Client: My target is an mRNA interferase from Protofrankia: MTPGEVLLVDLDPVAGNEQGGLRPVVVISNTGYDQLVAGRLLVVCPITSRDRALAHHVPVTRAPTHRLNRPSWVMCEQPRTISSRRVSRRLGTLAPTDIDQVAVVVRRLLHHE

The starting antibody Fv is: VH: EVQLVESGGGLVQPKGSLKLSCAASGFTFSDFGMNWVRQAPGKGLEWVARIRDKSNNYVTYYADSVKDRFTISRDDSQSMLYLQMNNLKTEDTAMYYCVRGALEYWGQGTSVTVSS VL: DIQMTQSPASLSASVGETVTITCRASGNIDENLAWFQQKQGKSPQLLVYNGILLQDGVPSRFSGSGSGTQYSLKINSLQPEDFGSYYCQHQEGNLFTFGGGTKLEIK

Modelled complex:
């Protein structure tokens, strides 16, 4: 799995009040991490169909490379680690500019200078 | 292909006990939470119980209507889900479904009738 | 505890008509809502998840919409195979709640 792949997964909640259910997600973990864990774990961000006008929600550009056929946003504030065996289906890959923007936003949320 | 096959339903008297089983195949069972959902004849759907996957320490949850009477359990080595039903009431008469995860895959159900 | 109020309880329609079924939650469920179809004598099947996303293999004449506390399932150009019961469902953490159901009958 490489960054920008869009997957349909069961996001089983860790705590009782976390977001759960069957959701599209985008892979944000890089190939180095994928090799380190022998493809067993992925770090992902959920995708929502709701425009909440939040700066950390990256809009998804419609593209022939993925099957998100409705307006969609990546929730960069909600990264989660999942087992790759939870993947129900692949929905394609984000446009390259969207992959880059997701990476930028996630990095800024996880680390400060 | 994901498959869920329930068994163990039948006719039981009030205050009796029954144990339902669900055989799972076509996926890594230990990675998924599992549920029981029931449907009384001519009525809607009612979630009954959930058991978390191995990585979430098999924590269990119950609807208030069955709490302290029903016990959900699983055996990951055999890919089996169970529902132990004690002190059964006529209101527990229903089709019982084995359901994976966020309810995305359903078995065909097993019928339980609680009647004198 | 979130309660799901589904309406109408029953609905008669002809093939080719468009129908809308609604589901209202007693509190904000933040798009964590699914729609299920149950044909006579069969187990339920997932149609829509996360409020608006179609399960694979579901015809595009089905669509979900809504936000906050109010959600709808729309079926355009009804086909004979669409008749049956429909349920909305919310997951709040590890707890699941269904709407009361809507029986869609052929006129």
């Amino acid at each position: 799995m490489t960054p920008g792949e869009v997957l349909l997964v069961d996001l089983d909640p860790v705590a009782g009040n976390e977001q759960g259910g069957l959701r599209p997600v985008v892979v944000i973990s890089n190939t180095g991490y994928d090799q380190l864990v022998a493809g067993r774990l992925l770090v992902v961000c959920p995708i929502t169909s709701r425009d909440r006008a939040l700066a950390h929600h990256v809009p998804v550009t419609r593209a022939p490379t993925h099957r998100l056929n409705r307006p969609s946003w990546v929730m960069c504030e909600q990264p989660r680690t999942i087992s790759s065996r939870r993947v129900s289906r692949r929905l394609g890959t984000l446009a390259p500019t969207d992959i880059d923007q997701v990476a930028v936003v996630v990095r800024r949320l996880l680390h400060h200078e | 292909e994901v498959q869920l096959v329930e068994s163990g339903g039948g006719l039981v008297q009030p205050k009796g006990s029954l144990k339902l089983s669900c055989a799972a195949s076509g996926f890594t069972f230990s990675d998924f939470g599992m549920n029981w959902v029931r449907q009384a004849p001519g009525k809607g759907l009612e979630w009954v119980a959930r058991i978390r996957d191995k990585s979430n320490n098999y924590v269990t949850y119950y609807a208030d209507s069955v709490k302290d009477r029903f016990t959900i359990s699983r055996d990951d080595s055999q890919s089996m889900l169970y529902l132990q039903m004690n002190n059964l009431k006529t209101e527990d008469t229903a089709m019982y479904y084995c359901v994976r995860g966020a309810l995305e895959y359903w078995g065909q159900g097993t019928s339980v009738t609680v009647s004198s | 505890d979130i309660q799901m109020t589904q309406s109408p309880a029953s609905l008669s329609a002809s093939v080719g008509e468009t129908v809308t079924i609604t589901c209202r939650a007693s509190g904000n469920i933040d798009e964590n809502l699914a729609w299920f179809q149950q044909k006579q004598g069969k187990s339920p099947q997932l149609l829509v998840y996360n409020g608006i996303l179609l399960q694979d293999g579901v015809p595009s004449r089905f669509s979900g919409s809504g936000s906050g506390t109010q959600y709808s399932l729309k079926i355009n150009s009804l086909q004979p195979e669409d008749f049956g019961s429909y349920y909305c469902q919310h997951q709040e953490g590890n707890l699941f709640t269904f709407g009361g159901g809507t029986k869609l009958e052929i006129k």

What is the site like?

Consultant: It combines hydrophobic Leu8, Leu22 and Pro24 with acidic Asp10 and Asp12 and many arginines. Binder residues carry HC or LC, for heavy or light chain, and unlabelled residues are the target's. Numbering is sequential along each chain. The structures and binding effects, however plausible, are computed rather than measured.

Client: Is HC Arg50Lys an upgrade or a downgrade?

Consultant: A predicted downgrade. This CDR-H2 mutation keeps the positive charge, but neither version docks convincingly, so contacts cannot explain it. The start remains the working design.

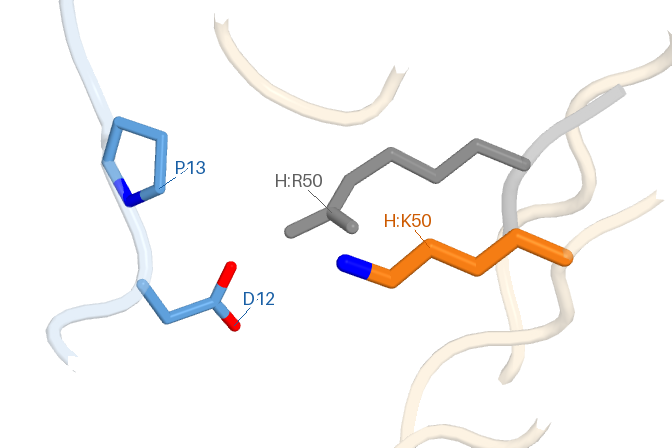
HC Arg50Lys, with the old side chain gray, the new one orange, and target Asp12 and Pro13 blue. These views use one predicted model apiece and draw its polar contacts as dashes; the text counts only contacts that most of the models share.

Client: Imagine HC Phe32His, LC Asp30Trp and LC Gly93Arg together. How does affinity compare?

Consultant: It is predicted to be lower. Three loops change without a reliable binding pose emerging, so the cause is unclear. None is kept.

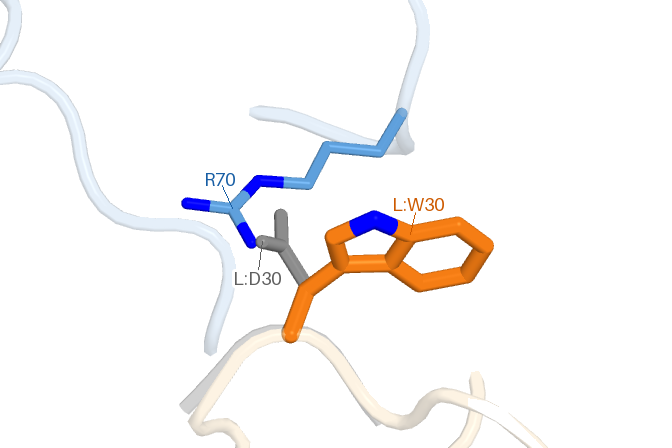
LC Asp30Trp near target Arg70, with the old binder laid onto the new pose.

Client: Sort HC Arg50Lys with LC Ile52Gly and LC Leu53Tyr: stronger, weaker or no change?

Consultant: Stronger, as modelled, and this becomes the working design. A credible pose appears, with LC Tyr53 of CDR-L2 lying against Pro24, Ser49, Leu68 and Arg70 and hydrogen bonding to Ser72. LC Gly52 grazes Asn69 and Arg70, while HC Lys50 forms a salt bridge with Asp12.

Since the lysine fares worse alone, the light chain mutations probably matter. The ring offers a broad surface and glycine may let the loop approach, but their shares cannot be separated.

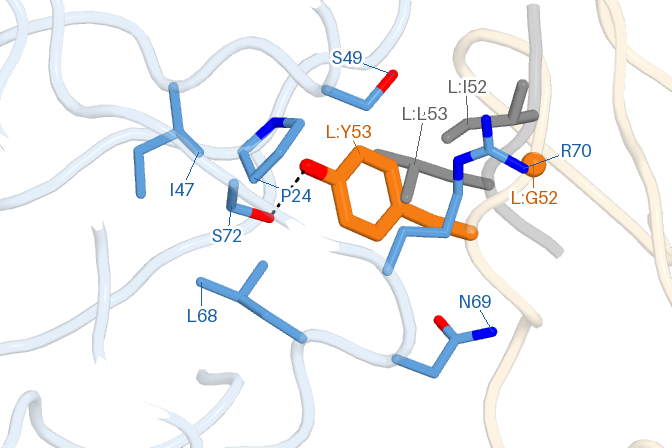
LC Leu53Tyr and LC Ile52Gly with target Pro24, Ser49, Leu68, Asn69, Arg70 and Ser72.

Client: What do HC Asp31Ser, LC Tyr53Phe and LC Gln55Leu do to binding?

Consultant: They leave predicted binding about unchanged and are not adopted. HC Ser31 still touches Arg85 but loses the salt bridge, and LC Phe53 keeps the ring's packing without the Ser72 hydrogen bond. LC Leu55 rests against Arg89, which also gains a hydrogen bond from HC Tyr105. Gains may offset losses.

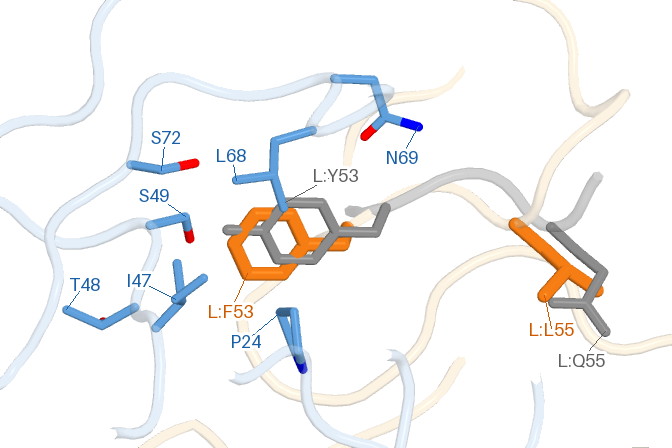
LC Tyr53Phe and LC Gln55Leu with target Pro24, Thr48, Ser49, Leu68 and Ser72.

Client: Is the design with LC Tyr49Leu, LC Tyr53Leu and LC Asn94Met a step up or down?

Consultant: A large step down in the predictions, so it is dropped. In the working design, the framework residue LC Tyr49 covers Leu8 and Leu22, LC Tyr53 sits by Pro24, and LC Asn94 only brushes Asp12 and Pro13. The variant has no dependable pose. Losing both rings is a plausible cause, though no mutation is isolated.

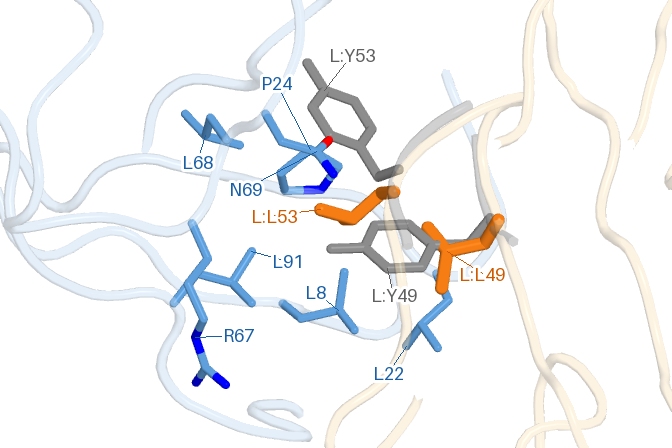
LC Tyr53Leu and LC Tyr49Leu with target Leu8, Leu22, Pro24 and Leu68.

Client: Suppose only HC Ala102Asn, LC Tyr53Trp and LC Gly93Gln differ. Where does affinity land?

Consultant: It is expected to be comparable, so the working design stands. LC Trp53 keeps tyrosine's contacts and adds Ile47 and Thr48, suggesting room for a larger ring. However, HC Asn102 loses alanine's backbone hydrogen bond to Asp10 and its Gly21 contact, and LC Gln93 gives up glycine's faint contacts.

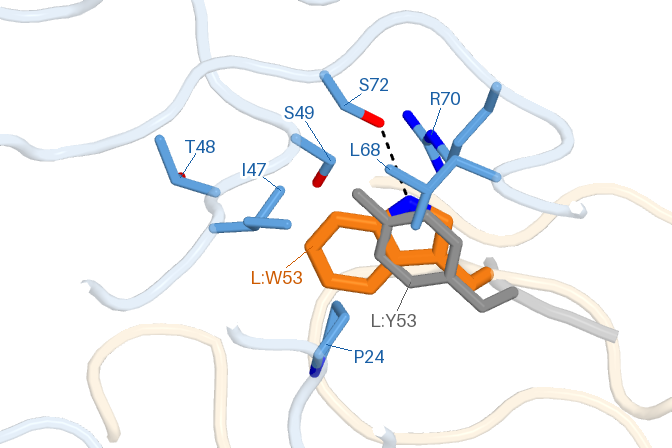
LC Tyr53Trp with target Pro24, Ile47, Thr48, Leu68 and Ser72.

Client: Does HC Ala102Ser alone count as stronger, weaker or no change?

Consultant: No predicted change, and it is set aside. This CDR-H3 serine keeps alanine's backbone bond to Asp10 and its contacts with Gly21 and Leu22, and adds a side-chain hydrogen bond to Asp10. That bond may only repay the cost of stripping water from the partners.

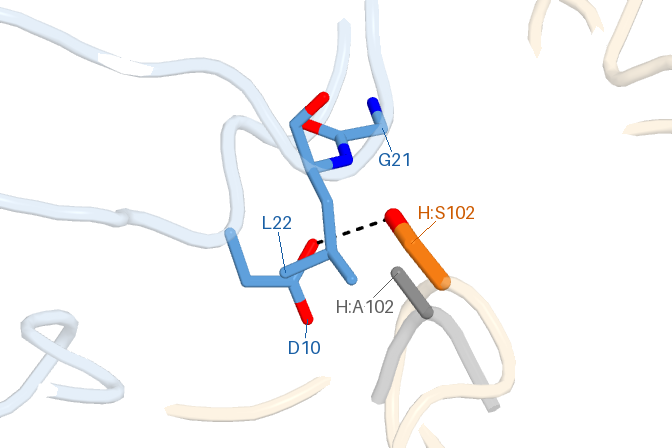
HC Ala102Ser with target Asp10, Gly21 and Leu22.

Client: Explain what LC Asn50Leu, LC Gly52Asp and LC Tyr53Lys do.

Consultant: They severely impair modelled binding and are discarded. LC Asn50 and LC Gly52 touch the target lightly, whereas LC Tyr53 is well seated, and with all three replaced the binder cannot be placed reliably. Putting charges where a glycine and a ring fit may disrupt CDR-L2's approach.

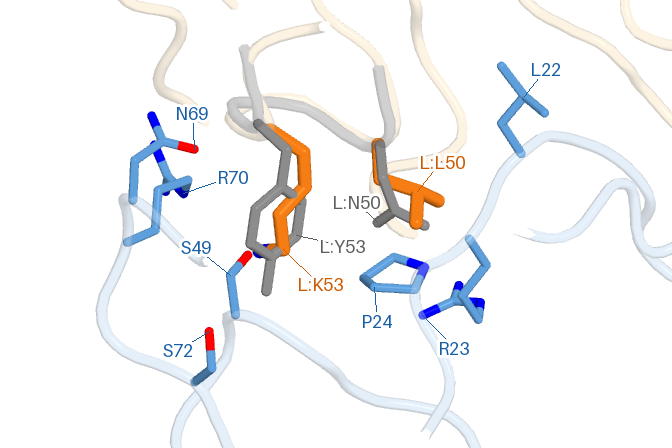
LC Tyr53Lys and LC Asn50Leu laid onto the earlier design's pose, with target Leu22, Arg23, Pro24 and Arg70.

Client: HC Asp53Glu, HC Glu104Tyr and LC Tyr49Pro: upgrade or downgrade?

Consultant: A computed downgrade, so none carries forward. The contacts hardly explain it. HC Glu53 keeps the Arg86 salt bridge, HC Tyr104 trades an unfavorable charge near Asp10 for contact with Leu22, and LC Pro49 still meets Leu8 and Leu22. HC Asp31 does lose its packing against Arg85, and proline might strain the framework.

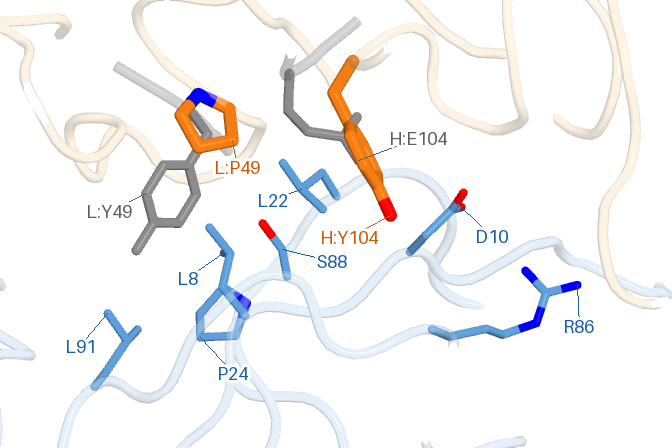
LC Tyr49Pro and HC Glu104Tyr with target Leu8, Asp10 and Leu22.

Client: Picture the working design with just LC Asp56Glu. How does it compare?

Consultant: Predicted affinity is roughly unchanged, and aspartate stays. It pairs with both Arg67 and Arg89, while the longer glutamate holds only Arg89, suggesting that the Arg67 bridge adds little.

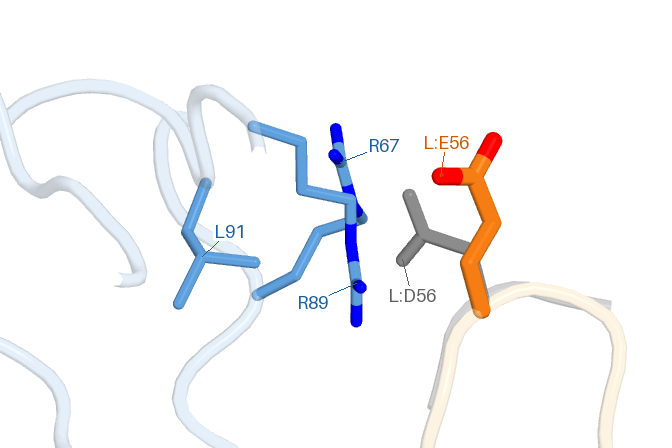
LC Asp56Glu with target Arg67, Arg89 and Leu91.

Client: Which bin takes LC Glu31Asp: stronger, weaker or unchanged?

Consultant: Unchanged, by prediction, so glutamate remains. Both CDR-L1 acids lean on Arg50, and the shorter one exchanges a Thr48 hydrogen bond for an Arg50 salt bridge, apparently an even trade.

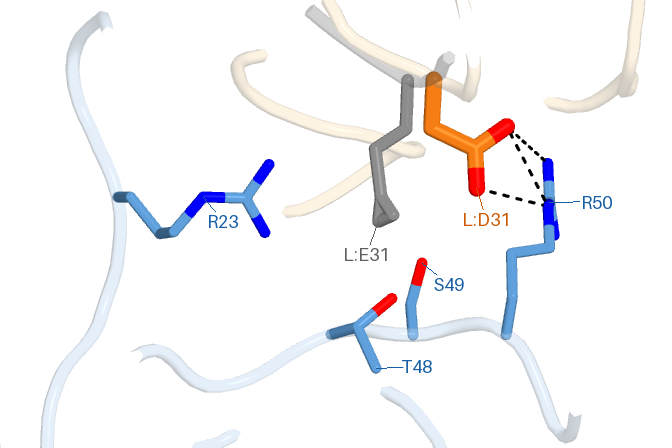
LC Glu31Asp with target Thr48 and Arg50.

Client: How does LC Gln55Tyr affect binding?

Consultant: It enhances predicted binding and joins the working design. Glutamine only skims Leu8 and Arg89, whereas tyrosine lies against both and hydrogen bonds to Arg89. A ring with a polar tip seems suited to this junction of hydrophobic and charged surface. The heavy chain gains too: HC Phe32 meets Asp10, HC Glu104 meets Leu22, and HC Asp31 makes a backbone hydrogen bond to Arg86.

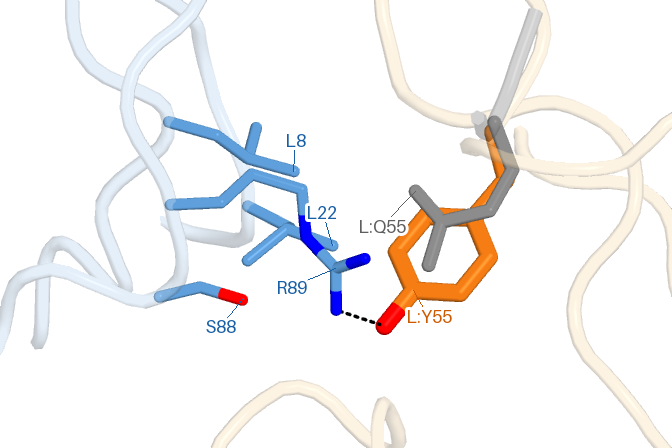
LC Gln55Tyr with target Leu8, Leu22, Ser88 and Arg89.

Client: Is HC Phe32Leu an improvement or a setback?

Consultant: A predicted setback, so phenylalanine stays. Its CDR-H1 ring spans Asp10 and Arg86, while leucine reaches only Arg86. HC Glu104 also loses its bonds to Ser88 and Arg89, so the ring may help position its neighbors.

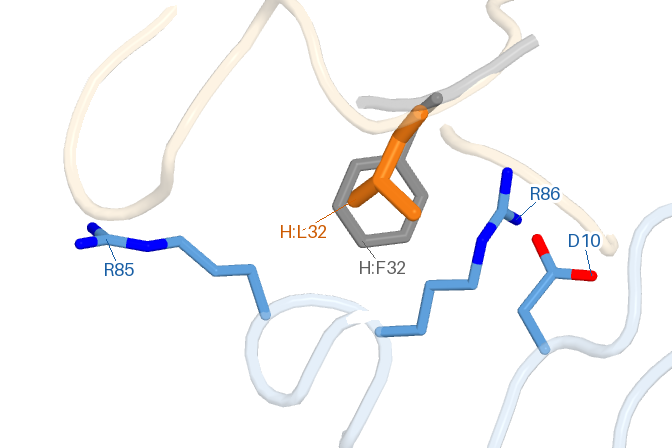
HC Phe32Leu with target Asp10, Arg85 and Arg86.

Client: Imagine adding HC Asp53Leu, LC Tyr49Phe and LC Tyr55Arg. What happens to affinity?

Consultant: It is expected to fall, and the working design holds. HC Leu53 touches Pro13 and removes a like charge near Asp12, but forfeits the Arg86 salt bridge. LC Phe49 keeps Leu8 and Leu22 but loses Pro24. LC Arg55 replaces tyrosine's contacts with a positive charge beside Arg89. Any of these could contribute.

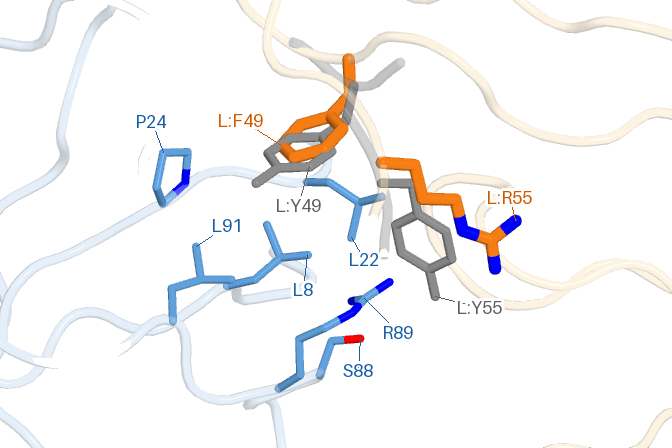
LC Tyr49Phe and LC Tyr55Arg with target Leu8, Leu22, Pro24 and Arg89.

Client: Classify HC Thr28Ser, HC Ala102Ser and LC Glu92Asp together: stronger, weaker or the same?

Consultant: Stronger in the predictions, and all three carry forward. HC Ser28 still touches Arg85 but loses threonine's hydrogen bond. HC Ser102 adds its Asp10 bond and lets go of Leu22, while neither acid at LC 92 has a steady contact. Elsewhere, LC Gly52 gains a backbone bond to Asn69 as some other contacts lapse. HC Ala102Ser alone is neutral in the earlier background, so the gain has no clear single source.

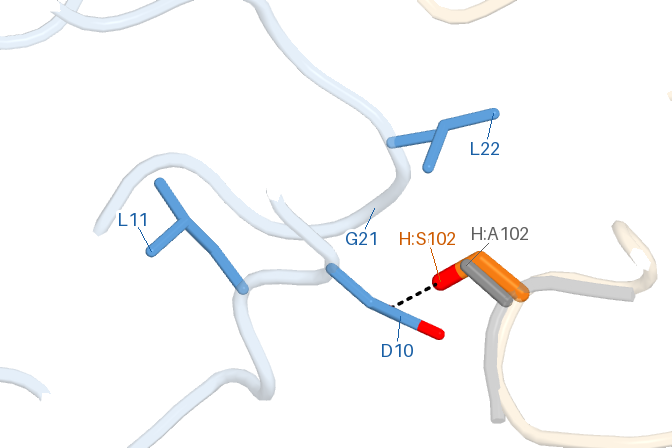
HC Ala102Ser with target Asp10, Leu11, Gly21 and Leu22.

Client: What is the effect of LC Tyr49Thr, LC Tyr53Leu and LC Tyr55Asp?

Consultant: They greatly impair predicted binding and are not kept. LC Thr49 still reaches Leu8 and Leu22, but LC Leu53 loses Ser49 and the Ser72 bond. LC Asp55 gives up Leu8 while forming a salt bridge with Arg89. Charge pairing apparently cannot replace three aromatic rings.

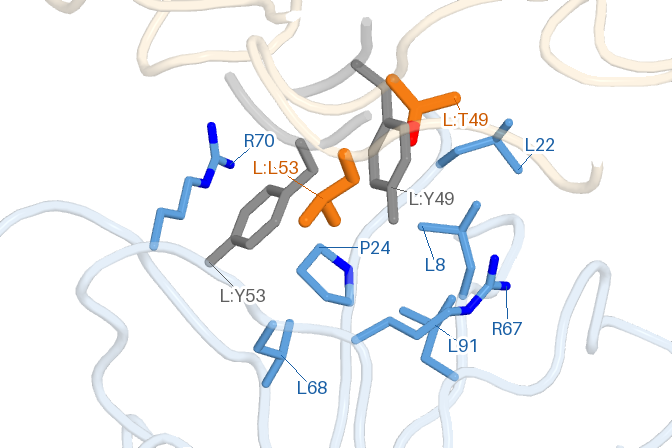
LC Tyr53Leu and LC Tyr49Thr with target Leu8, Leu22, Pro24, Leu68 and Arg70.

Client: Which design is best overall?

Consultant: The one carrying HC Thr28Ser, HC Arg50Lys, HC Ala102Ser, LC Ile52Gly, LC Leu53Tyr and LC Gln55Tyr. It is predicted to bind far better than the start, with moderate confidence in the interface.

Its sequence is: VH: EVQLVESGGGLVQPKGSLKLSCAASGFSFSDFGMNWVRQAPGKGLEWVAKIRDKSNNYVTYYADSVKDRFTISRDDSQSMLYLQMNNLKTEDTAMYYCVRGSLEYWGQGTSVTVSS VL: DIQMTQSPASLSASVGETVTITCRASGNIDENLAWFQQKQGKSPQLLVYNGGYLYDGVPSRFSGSGSGTQYSLKINSLQPEDFGSYYCQHQDGNLFTFGGGTKLEIK

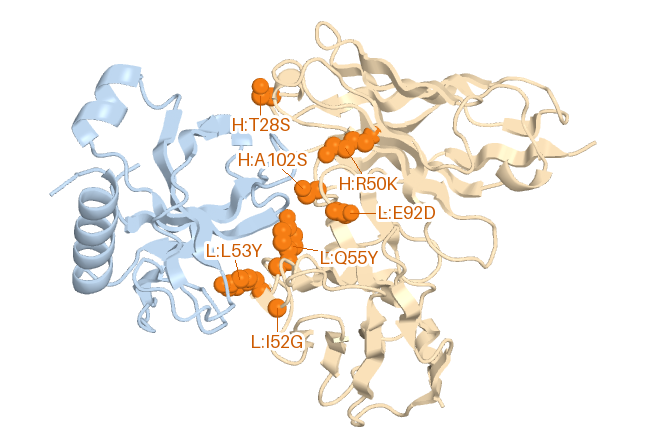
The final complex, with the target pale blue, the binder pale orange, and side chains differing from the start as orange spheres.

Client: What does this target want from a binder?

Consultant: The predictions favor aromatic rings in and beside CDR-L2: LC Tyr49 over Leu8 and Leu22, LC Tyr53 against Pro24 and Leu68, and LC Tyr55 spanning Leu8 and Arg89. Only the last has its benefit isolated. Phenylalanine or tryptophan appears tolerable at LC 53, next to a compact LC Gly52.

They also favor a ring at HC 32 against Arg86 and a small residue at HC 102 beside Asp10. Acids meet the surrounding arginines: HC Asp53 pairs with Arg86, LC Asp30 with Arg50 and Arg52, and LC Asp56 with Arg89.

The predictions argue against leucine at HC 32 and, from combined mutations, against replacing those light chain tyrosines with nonaromatic residues. An extra hydrogen bond or salt bridge is no assurance of better predicted binding.